Biochemist: The target is a lipocalin-like domain-containing protein from Mesorhizobium: MPPGEDVPAKYVAFSGIWGGQLDGMYDGKLAVLTITRGGNVTATYAWGDVADNKPGVADGEGKIFGNTLKLRRLPNGADVSAVIQADGTLAVTYGLADRTYTGTFTKQ

The starting nanobody, numbered sequentially like the target, is: EVKLVESGGGLVQPGGSLRLSCAASGFSFILLSLAWYRQTPGKQRDLVADITDSGRTNYGDSVKGRFTISRDNTKNTVYLQMNSLKPEDTAVYYCTADLTFKSSGYPQYSSWGQGTQVTVSS

This is the structural model for those sequences.
């Protein structure tokens, strides 16, 4: 579902489907599905191989704080956050088992 | 895990039409590539048609021009419109969902439905 009509424009910037690679090698996709005026988000995140984790996809919830979207911990134990950049990309951080992977995701 | 449920199969005469549907659970549908495969008893599953998350389609040679795959992301559903059906199209039809990433081009995750029977006979 698209964001609601009364959602601030800066939150709407997160809306859509985003893809890229973490540390230049691990595929990821983020779909930001709904955004409320309070910055609450429903999303789904898809990951390729990450170290020893098998590929998967999971529904999630999240919240926007300023320019940062943070998802609730995913079922695989990952913590995902995304910072909206001035150039319209997302700077994504993927934390799993005390390791951090980063990448730039572009809107698809 | 994505759960897929096929419907719309049945018995039809040669030259007839059927529309298969496959509904996906959860919110992940929009990230997935979808496909239809079919299998006759004693044979391997064959690709019938696929559609990427961006909407690009591909068809098996034996169904080109007769079948159309489509997706409705608002309903989390993929469809197979089957026209000009032949007895050779008789099979169990399976819906599948794969993750496809730009860098690899190969699916890295697969989920399969339970199948729906299509029977084409006089």
């Amino acid at each position: 579902m698209p964001p609601g009509e009364d959602v601030p424009a800066k939150y709407v910037a997160f809306s859509g489907i985003w893809g890229g690679q973490l540390d230049g090698m691990y595929d990821g996709k983020l779909a930001v599905l709904t955004i409320t005026r309070g910055g609450n988000v429903t999303a789904t995140y898809a990951w390729g191989d990450v170290a020893d984790n098998k590929p998967g996809v999971a529904d999630g919830e999240g919240k926007i704080f300023g320019n940062t979207l943070k998802l609730r911990r995913l079922p695989n134990g990952a913590d995902v956050s995304a910072v909206i950049q001035a150039d319209g990309t997302l700077a994504v951080t993927y934390g799993l088992a005390d390791r951090t992977y980063t990448g730039t995701f572009t809107k698809q | 895990e994505v759960k897929l449920v096929e419907s719309g199969g049945g018995l039809v005469q040669p030259g007839g039409s059927l529309r298969l549907s496959c509904a996906a659970s959860g919110f992940s549908f929009i990230l997935l590539s979808l496909a239809w495969y079919r299998q006759t008893p004693g044979k391997q599953r064959d690709l019938v048609a696929d559609i990427t998350d961006s909407g690009r389609t591909n068809y098996g040679d034996s169904v080109k021009g007769r079948f159309t795959i489509s997706r409705d992301n608002t309903k989390n559903t993929v469809y197979l419109q089957m026209n000009s059906l032949k007895p050779e199209d008789t099979a169990v039809y399976y819906c599948t969902a794969d993750l496809t990433f730009k860098s690899s081009g190969y699916p890295q995750y697969s989920s399969w439905g339970q199948g729906t029977q299509v029977t084409v006979s006089s």

Structural biologist: All structures and effects on binding here are computed predictions, not laboratory measurements.

Biochemist: The first design makes F29->I in the binder's CDR1 and D98->N in its CDR3. Neither original residue steadily touches the target. What happens to binding?

Structural biologist: It is predicted to go up, so this becomes the working design. Neither new residue makes steady contact, but binder I30 gains target L33 and binder L31 gains target Y45, while binder F27 loses its hold on target L33 and D59. The effect may come indirectly, through loop shape.

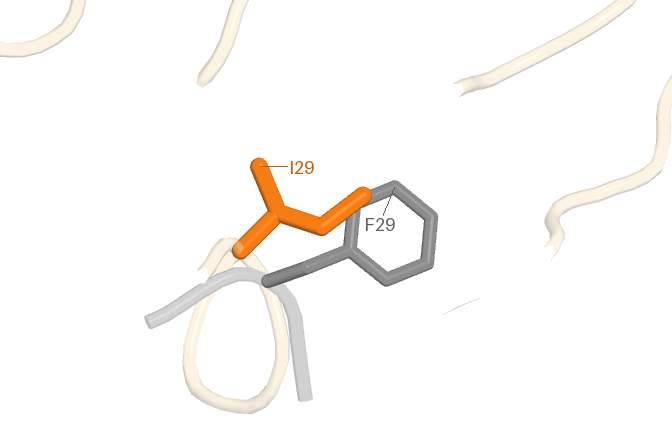
F29->I, with the old side chain gray and the new one orange; target residues, blue in close-ups, are too distant to appear here. Dashes in these pictures mark polar contacts in a single prediction; the text follows the consensus of the predictions, so the two can differ.

Biochemist: Binder F101 lies against target D27, G28, K29, A46, W47 and G48, while binder Y109 grazes target P55. Does F101->N with Y109->I compromise binding?

Structural biologist: Yes, the prediction falls below the working design. N101 keeps only target D27, although I109 reaches target P55, G56 and V57. A small amide probably cannot replace the ring's broad packing.

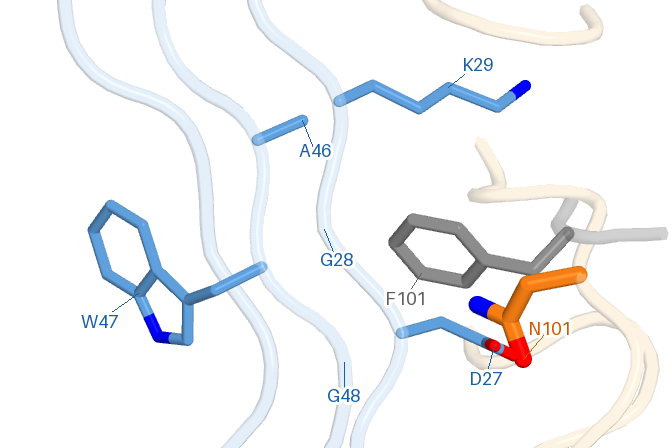
F101->N beside target D27, G28, K29, A46, W47 and G48.

Biochemist: Verdict on F101->K, replacing that same ring, with Q108->R, where the binder's glutamine rests on target P55?

Structural biologist: Strongly detrimental, as modelled. R108 still meets P55, but K101 has no stable contact, and hydrogen bonds from binder T100 and S103 to target K29 and D27 disappear. A positive charge may be unwelcome beside that target lysine.

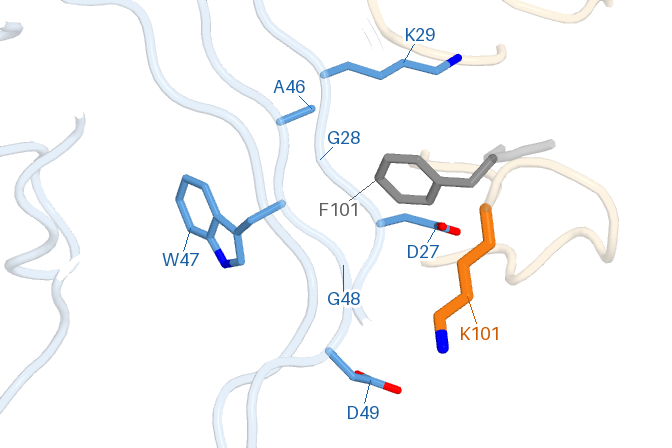
F101->K with target D27 to K29 and A46 to D49.

Biochemist: Binder N98 and S110 have no lasting target contact. N98->D with S110->G: good idea or bad idea for binding?

Structural biologist: Bad idea; predicted binding drops. Both positions stay off the target, and the few contacts gained elsewhere don't explain the decline. Restoring the charge or adding a flexible glycine might unsettle CDR3.

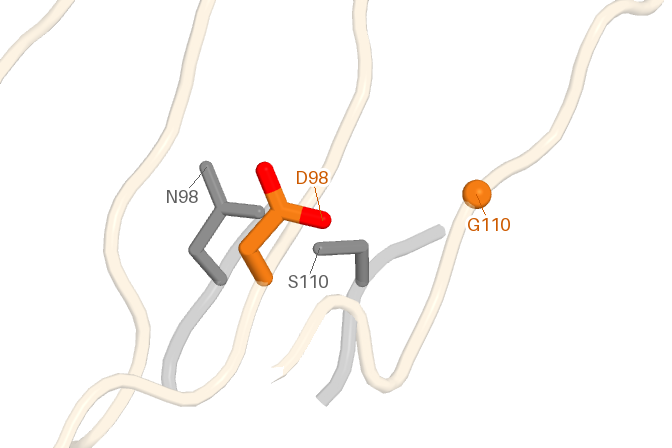
N98->D and S110->G, with no target residue near enough to draw.

Biochemist: Binder S28 makes a backbone hydrogen bond to target D59, and binder L31 nestles among target K29, A31, T44, Y45 and A46. What happens with S28->D and L31->E?

Structural biologist: Binding is expected to fall sharply, and the nanobody cannot be placed reliably. Plausibly, glutamate is costly to bury in the leucine's place, and the new aspartate repels target D59.

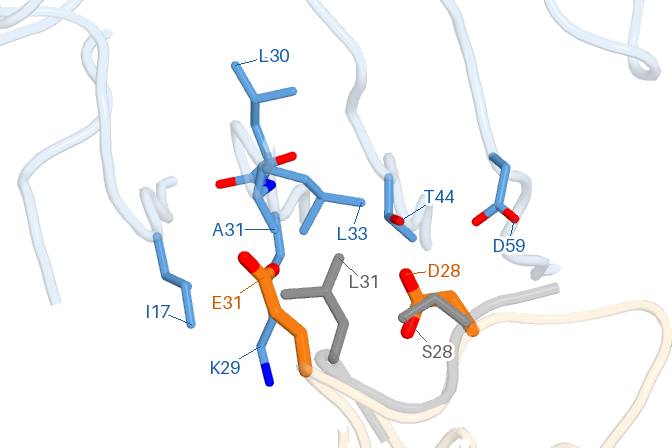
L31->E and S28->D overlaid on the earlier design's pose, with target I17, K29, L30, A31, L33, T44 and D59.

Biochemist: Binder S33 makes no steady contact, and binder K102 just brushes the target's Q108. Does S33->P with K102->R compromise binding?

Structural biologist: Yes, computed binding weakens. P33 stays off the target and R102 keeps the same faint contact. Despite gains elsewhere, binder F101 loses target A46. Proline may strain the end of CDR1, though its effect isn't isolated.

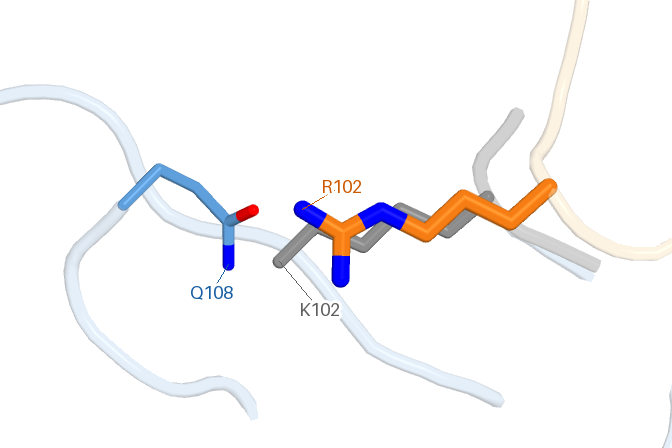
K102->R near target Q108.

Biochemist: Binder F27 now only skims target V57 and D59. Verdict on F27->H together with F101->Y, at the ring spanning target D27 to K29 and A46 to G48?

Structural biologist: Detrimental, by the prediction. H27 meets target V57 and A58 and hydrogen-bonds to the backbone of D59. Y101 bonds to the backbone of target G48 but loses A46 and W47. Accommodating the hydroxyl may cost more in packing than the new bonds repay.

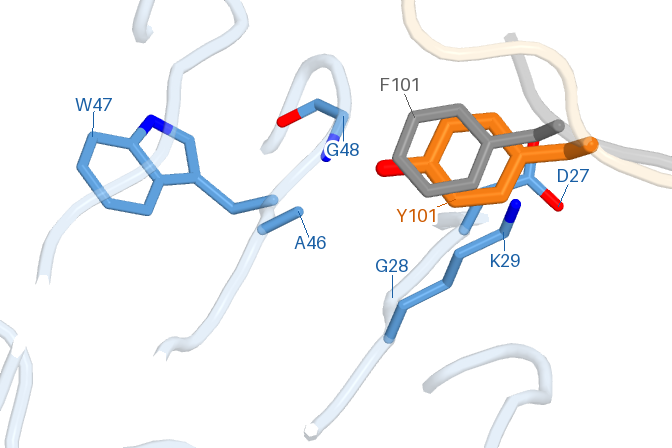
F101->Y among target D27, G28, K29, A46, W47 and G48.

Biochemist: Binder L32 lightly touches target V57, as binder Y109 does target P55. Are L32->F and Y109->E a good idea or a bad one?

Structural biologist: A bad one; predicted binding drops steeply, and no convincing bound arrangement emerges. The phenylalanine may be too bulky, or the glutamate poorly suited to the nonpolar surface of P55.

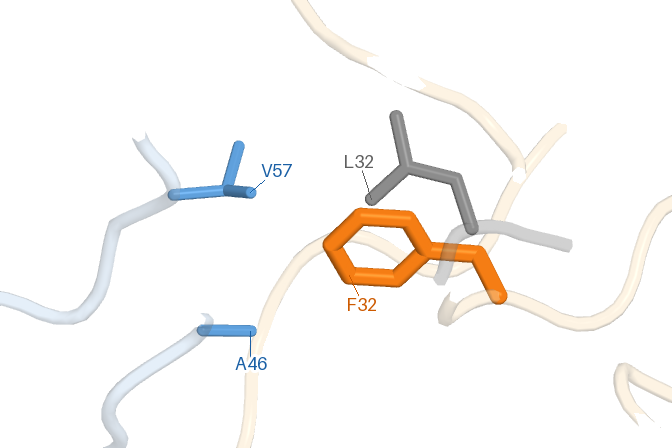
L32->F with target A46 and V57.

Biochemist: What happens with G105->P and Y109->L? The binder's glycine has no steady target partner, and its tyrosine has only that glancing contact with target P55.

Structural biologist: Predicted binding goes up, and this becomes the working design. L109 settles against target P55, binder L32 against target V57, and binder K102 hydrogen-bonds to target Q21. Binder S103 and Q108 release target D27 and P55, respectively. P105 makes no stable contact but may stiffen the loop, while leucine may fit P55 better; either could account for the gain.

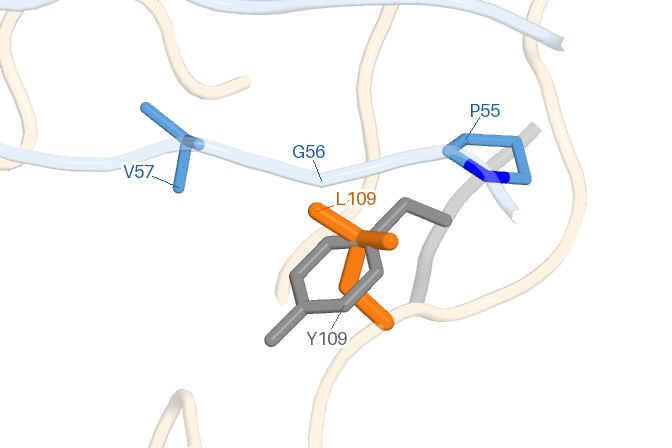
Y109->L beside target P55, G56 and V57.

Biochemist: Binder L32 now rests on target V57, and binder Y106 hydrogen-bonds to target D27 while lying against G48 and P55. Does L32->N with Y106->R compromise binding?

Structural biologist: Yes, severely, in the model. Neither replacement holds on to the target, and binder K102 loses target Q21. Binder S103 and Q108 recover contacts, but apparently these cannot make up for the lost leucine and ring.

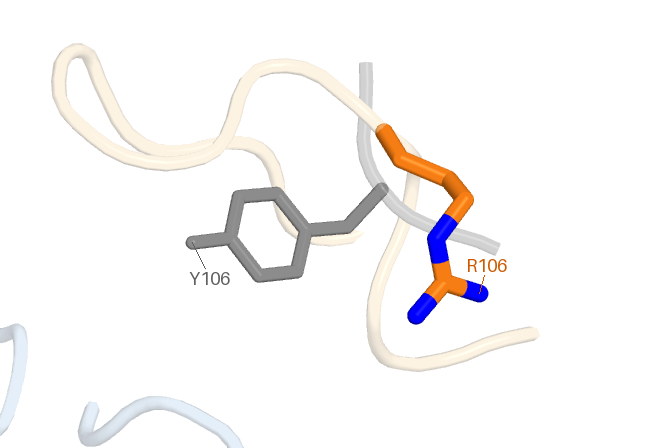
Y106->R, with the old binder overlaid on the new pose and no target residue close enough to show.

Biochemist: Verdict on F27->R and F101->P? Binder F27 hardly reaches target D59, whereas F101 still covers target D27 to K29 and A46 to G48.

Structural biologist: Predicted to be highly detrimental, with no trustworthy placement of the binder. Proline removes the aromatic ring and restricts the backbone, which could disrupt CDR3, although the arginine may contribute.

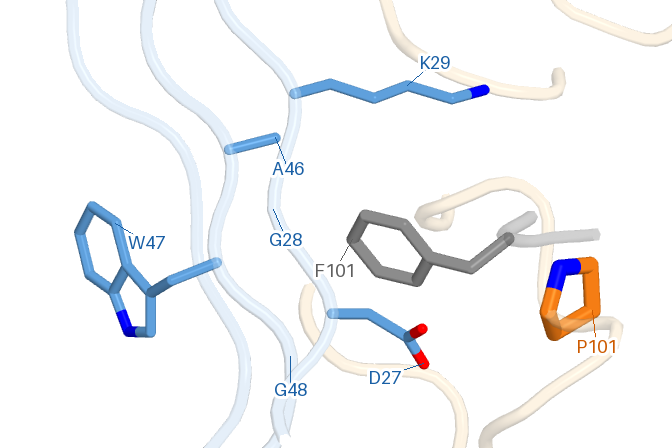
F101->P overlaid on the earlier design's pose, with target D27 to K29 and A46 to G48.

Biochemist: Binder L31 contacts target K29 to A31 and T44 to A46, next to the patch under binder F101. L31->I with F101->I: good idea or bad?

Structural biologist: Bad; modelled binding drops a long way, and the binder shifts. I31 keeps most of the leucine's partners and adds target I17, but I101 has no steady contact, and binder T100 loses its backbone bond to target K29. Hydrophobicity alone seems insufficient at 101, where a flat ring may matter.

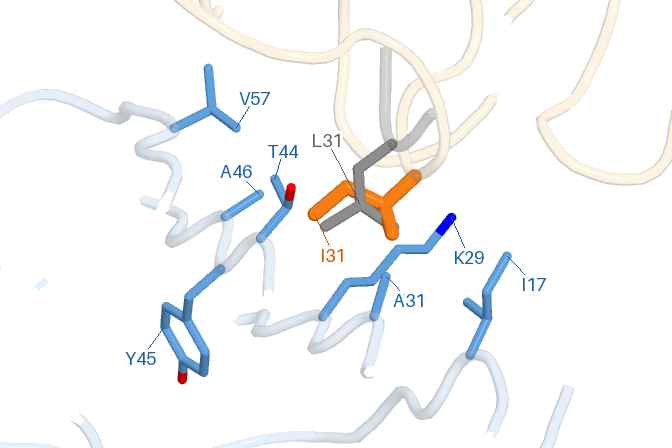
L31->I among target I17, K29, A31, T44, Y45, A46 and V57.

Biochemist: Binder I30 sits against target I17 and L33, and binder L109 against target P55. What happens with I30->F and L109->I?

Structural biologist: Binding is predicted to go down substantially. F30 keeps target L33 but loses I17, while I109 touches target P55 and G56. Other contacts rearrange, with binder L32 losing target V57 and binder K102 its bond to target Q21. Side-chain shape probably matters at one or both sites.

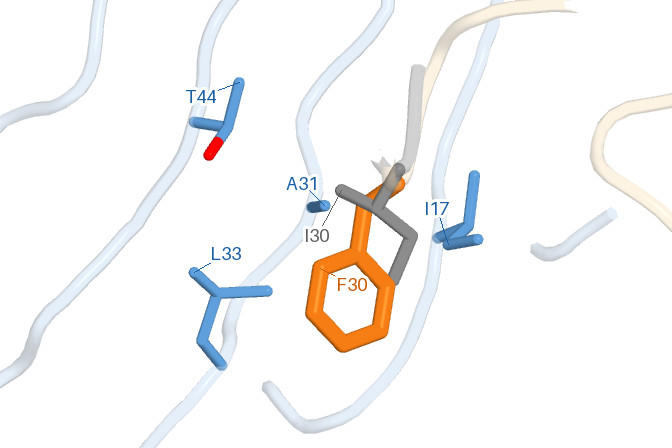
I30->F with target I17, A31, L33 and T44.

Biochemist: Do L31->E and L32->D compromise binding? The first binder leucine lies across the target strands carrying A31 and T44, and the second on target V57.

Structural biologist: Yes, predicted binding is far weaker, and the complex has no dependable geometry. Two carboxylates would have to shed water to occupy the leucines' places, which is probably too costly.

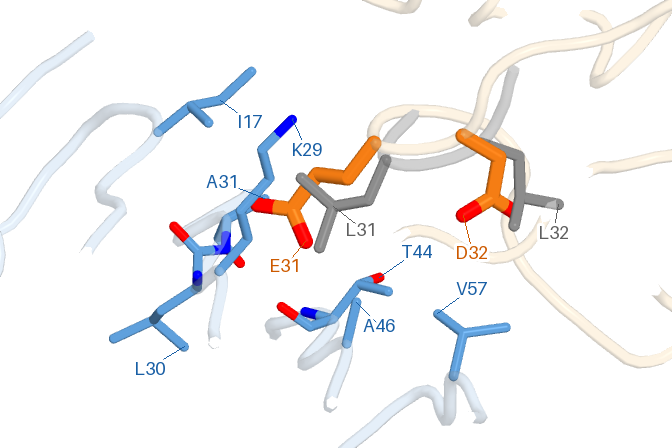
L31->E and L32->D overlaid on the earlier design's pose, with target I17, K29, L30, A31, T44, A46 and V57.

Biochemist: Binder D53, in CDR2, forms a salt bridge with target K29, and binder K102 touches and hydrogen-bonds to target Q21. Verdict on D53->A with K102->L?

Structural biologist: Detrimental, as computed. Neither new side chain engages the target. Binder T100 also loses its bond to target K29, and binder F101 loses target G48. Removing the polar pairings is a likely cause, though their shares can't be separated here.

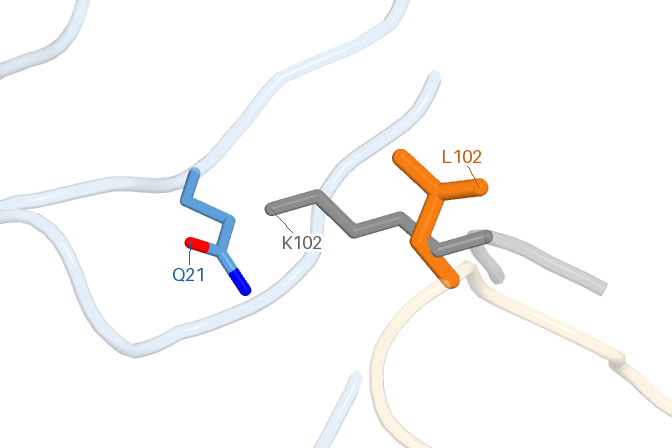
K102->L near target Q21.

Biochemist: S28->R changes the binder residue with the backbone bond to target D59, and K102->S changes the partner of target Q21. Good idea or bad?

Structural biologist: Neither, really. Predicted binding holds about steady, and the working design stays. R28 retains the backbone bond, which needs no particular side chain. S102 loses Q21, but binder S103 gains a hydrogen bond to target D27, perhaps compensating.

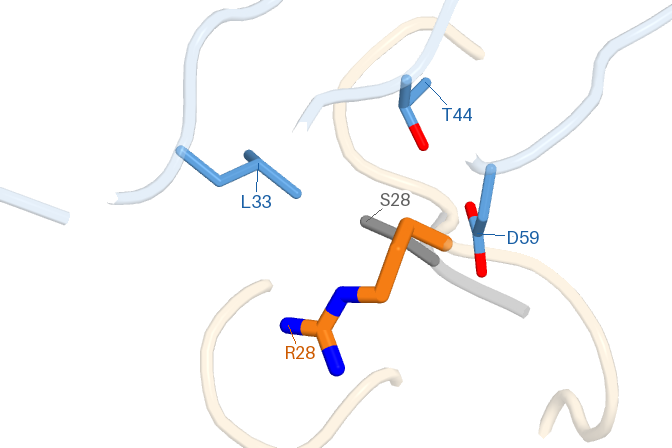
S28->R beside target L33, T44 and D59.

Biochemist: What happens with S28->G, at that same link to target D59, and F101->N, at the ring lying on target W47 and its neighbors?

Structural biologist: Binding is expected to go down. G28 preserves the backbone bond, but N101 finds no steady partner, and binder T100 and K102 lose their hydrogen bonds to target K29 and Q21. The missing ring is the likelier cause.

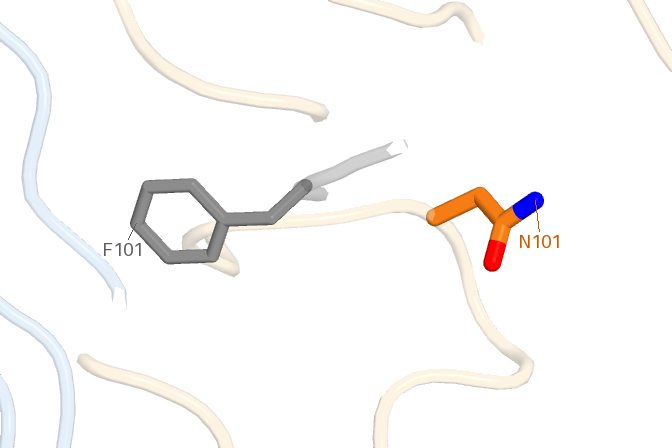
F101->N, with the old binder overlaid on the new pose and no target residue within drawing range.

Biochemist: Does L31->I with D53->W compromise binding? Binder L31 spans target K29 to A31 and T44 to A46, and binder D53 pairs with target K29.

Structural biologist: Yes, modelled binding is weaker. I31 trades target L30 and A31 for I17 and V57. W53 reaches target I17 and Q108 but cannot form the salt bridge, and binder K102 loses target Q21. The added packing seemingly doesn't repay those losses.

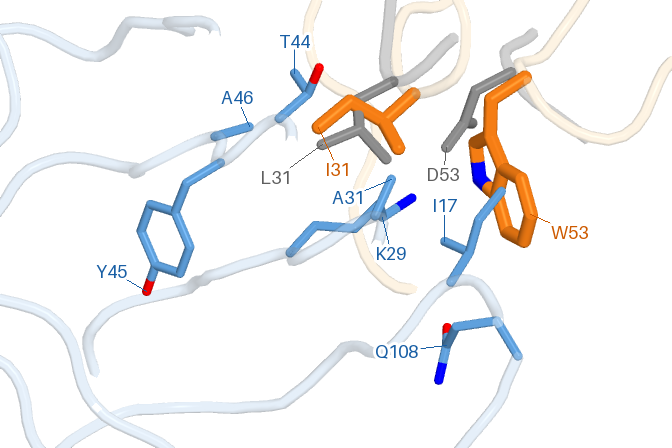
L31->I and D53->W with target I17, K29, A31, T44, Y45, A46 and Q108.

Biochemist: Which design is best overall?

Structural biologist: The working design carrying F29->I, D98->N, G105->P and Y109->L. It is predicted to bind far better than the starting nanobody, with a confidently modelled interface: EVKLVESGGGLVQPGGSLRLSCAASGFSIILLSLAWYRQTPGKQRDLVADITDSGRTNYGDSVKGRFTISRDNTKNTVYLQMNSLKPEDTAVYYCTANLTFKSSPYPQLSSWGQGTQVTVSS

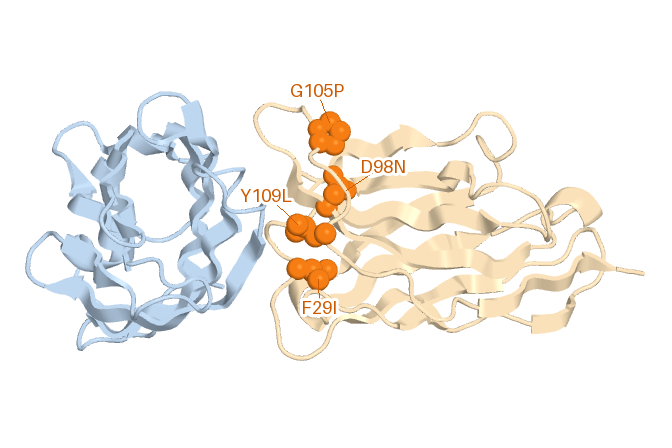
The whole final complex, with the target pale blue, the binder pale orange and the side chains that differ from the start as orange spheres.

Biochemist: What does this target want from a binder?

Structural biologist: The predictions favor well-fitted nonpolar side chains across its strands. On the binder, that means phenylalanine at 101, over target D27 to K29 and A46 to G48, and leucine at 31, around target A31 and T44. Binder I30, L32, L99 and L109 extend that surface from target I17 to P55, and Y106 adds a ring and a hydrogen bond to target D27.

They also favor keeping target K29 paired with binder D53 and backbone-bonded to binder T100. Binder positions 28 and 102 look more tolerant, while I29, N98 and P105 may help by shaping the loops.

Because the substitutions come in pairs, each single-position preference is an inference. With that caution, the predictions argue against acidic or polar replacements for the binder's leucines at 31 and 32, against aromatic bulk at 30 and 32, and most consistently against replacing F101, even with tyrosine.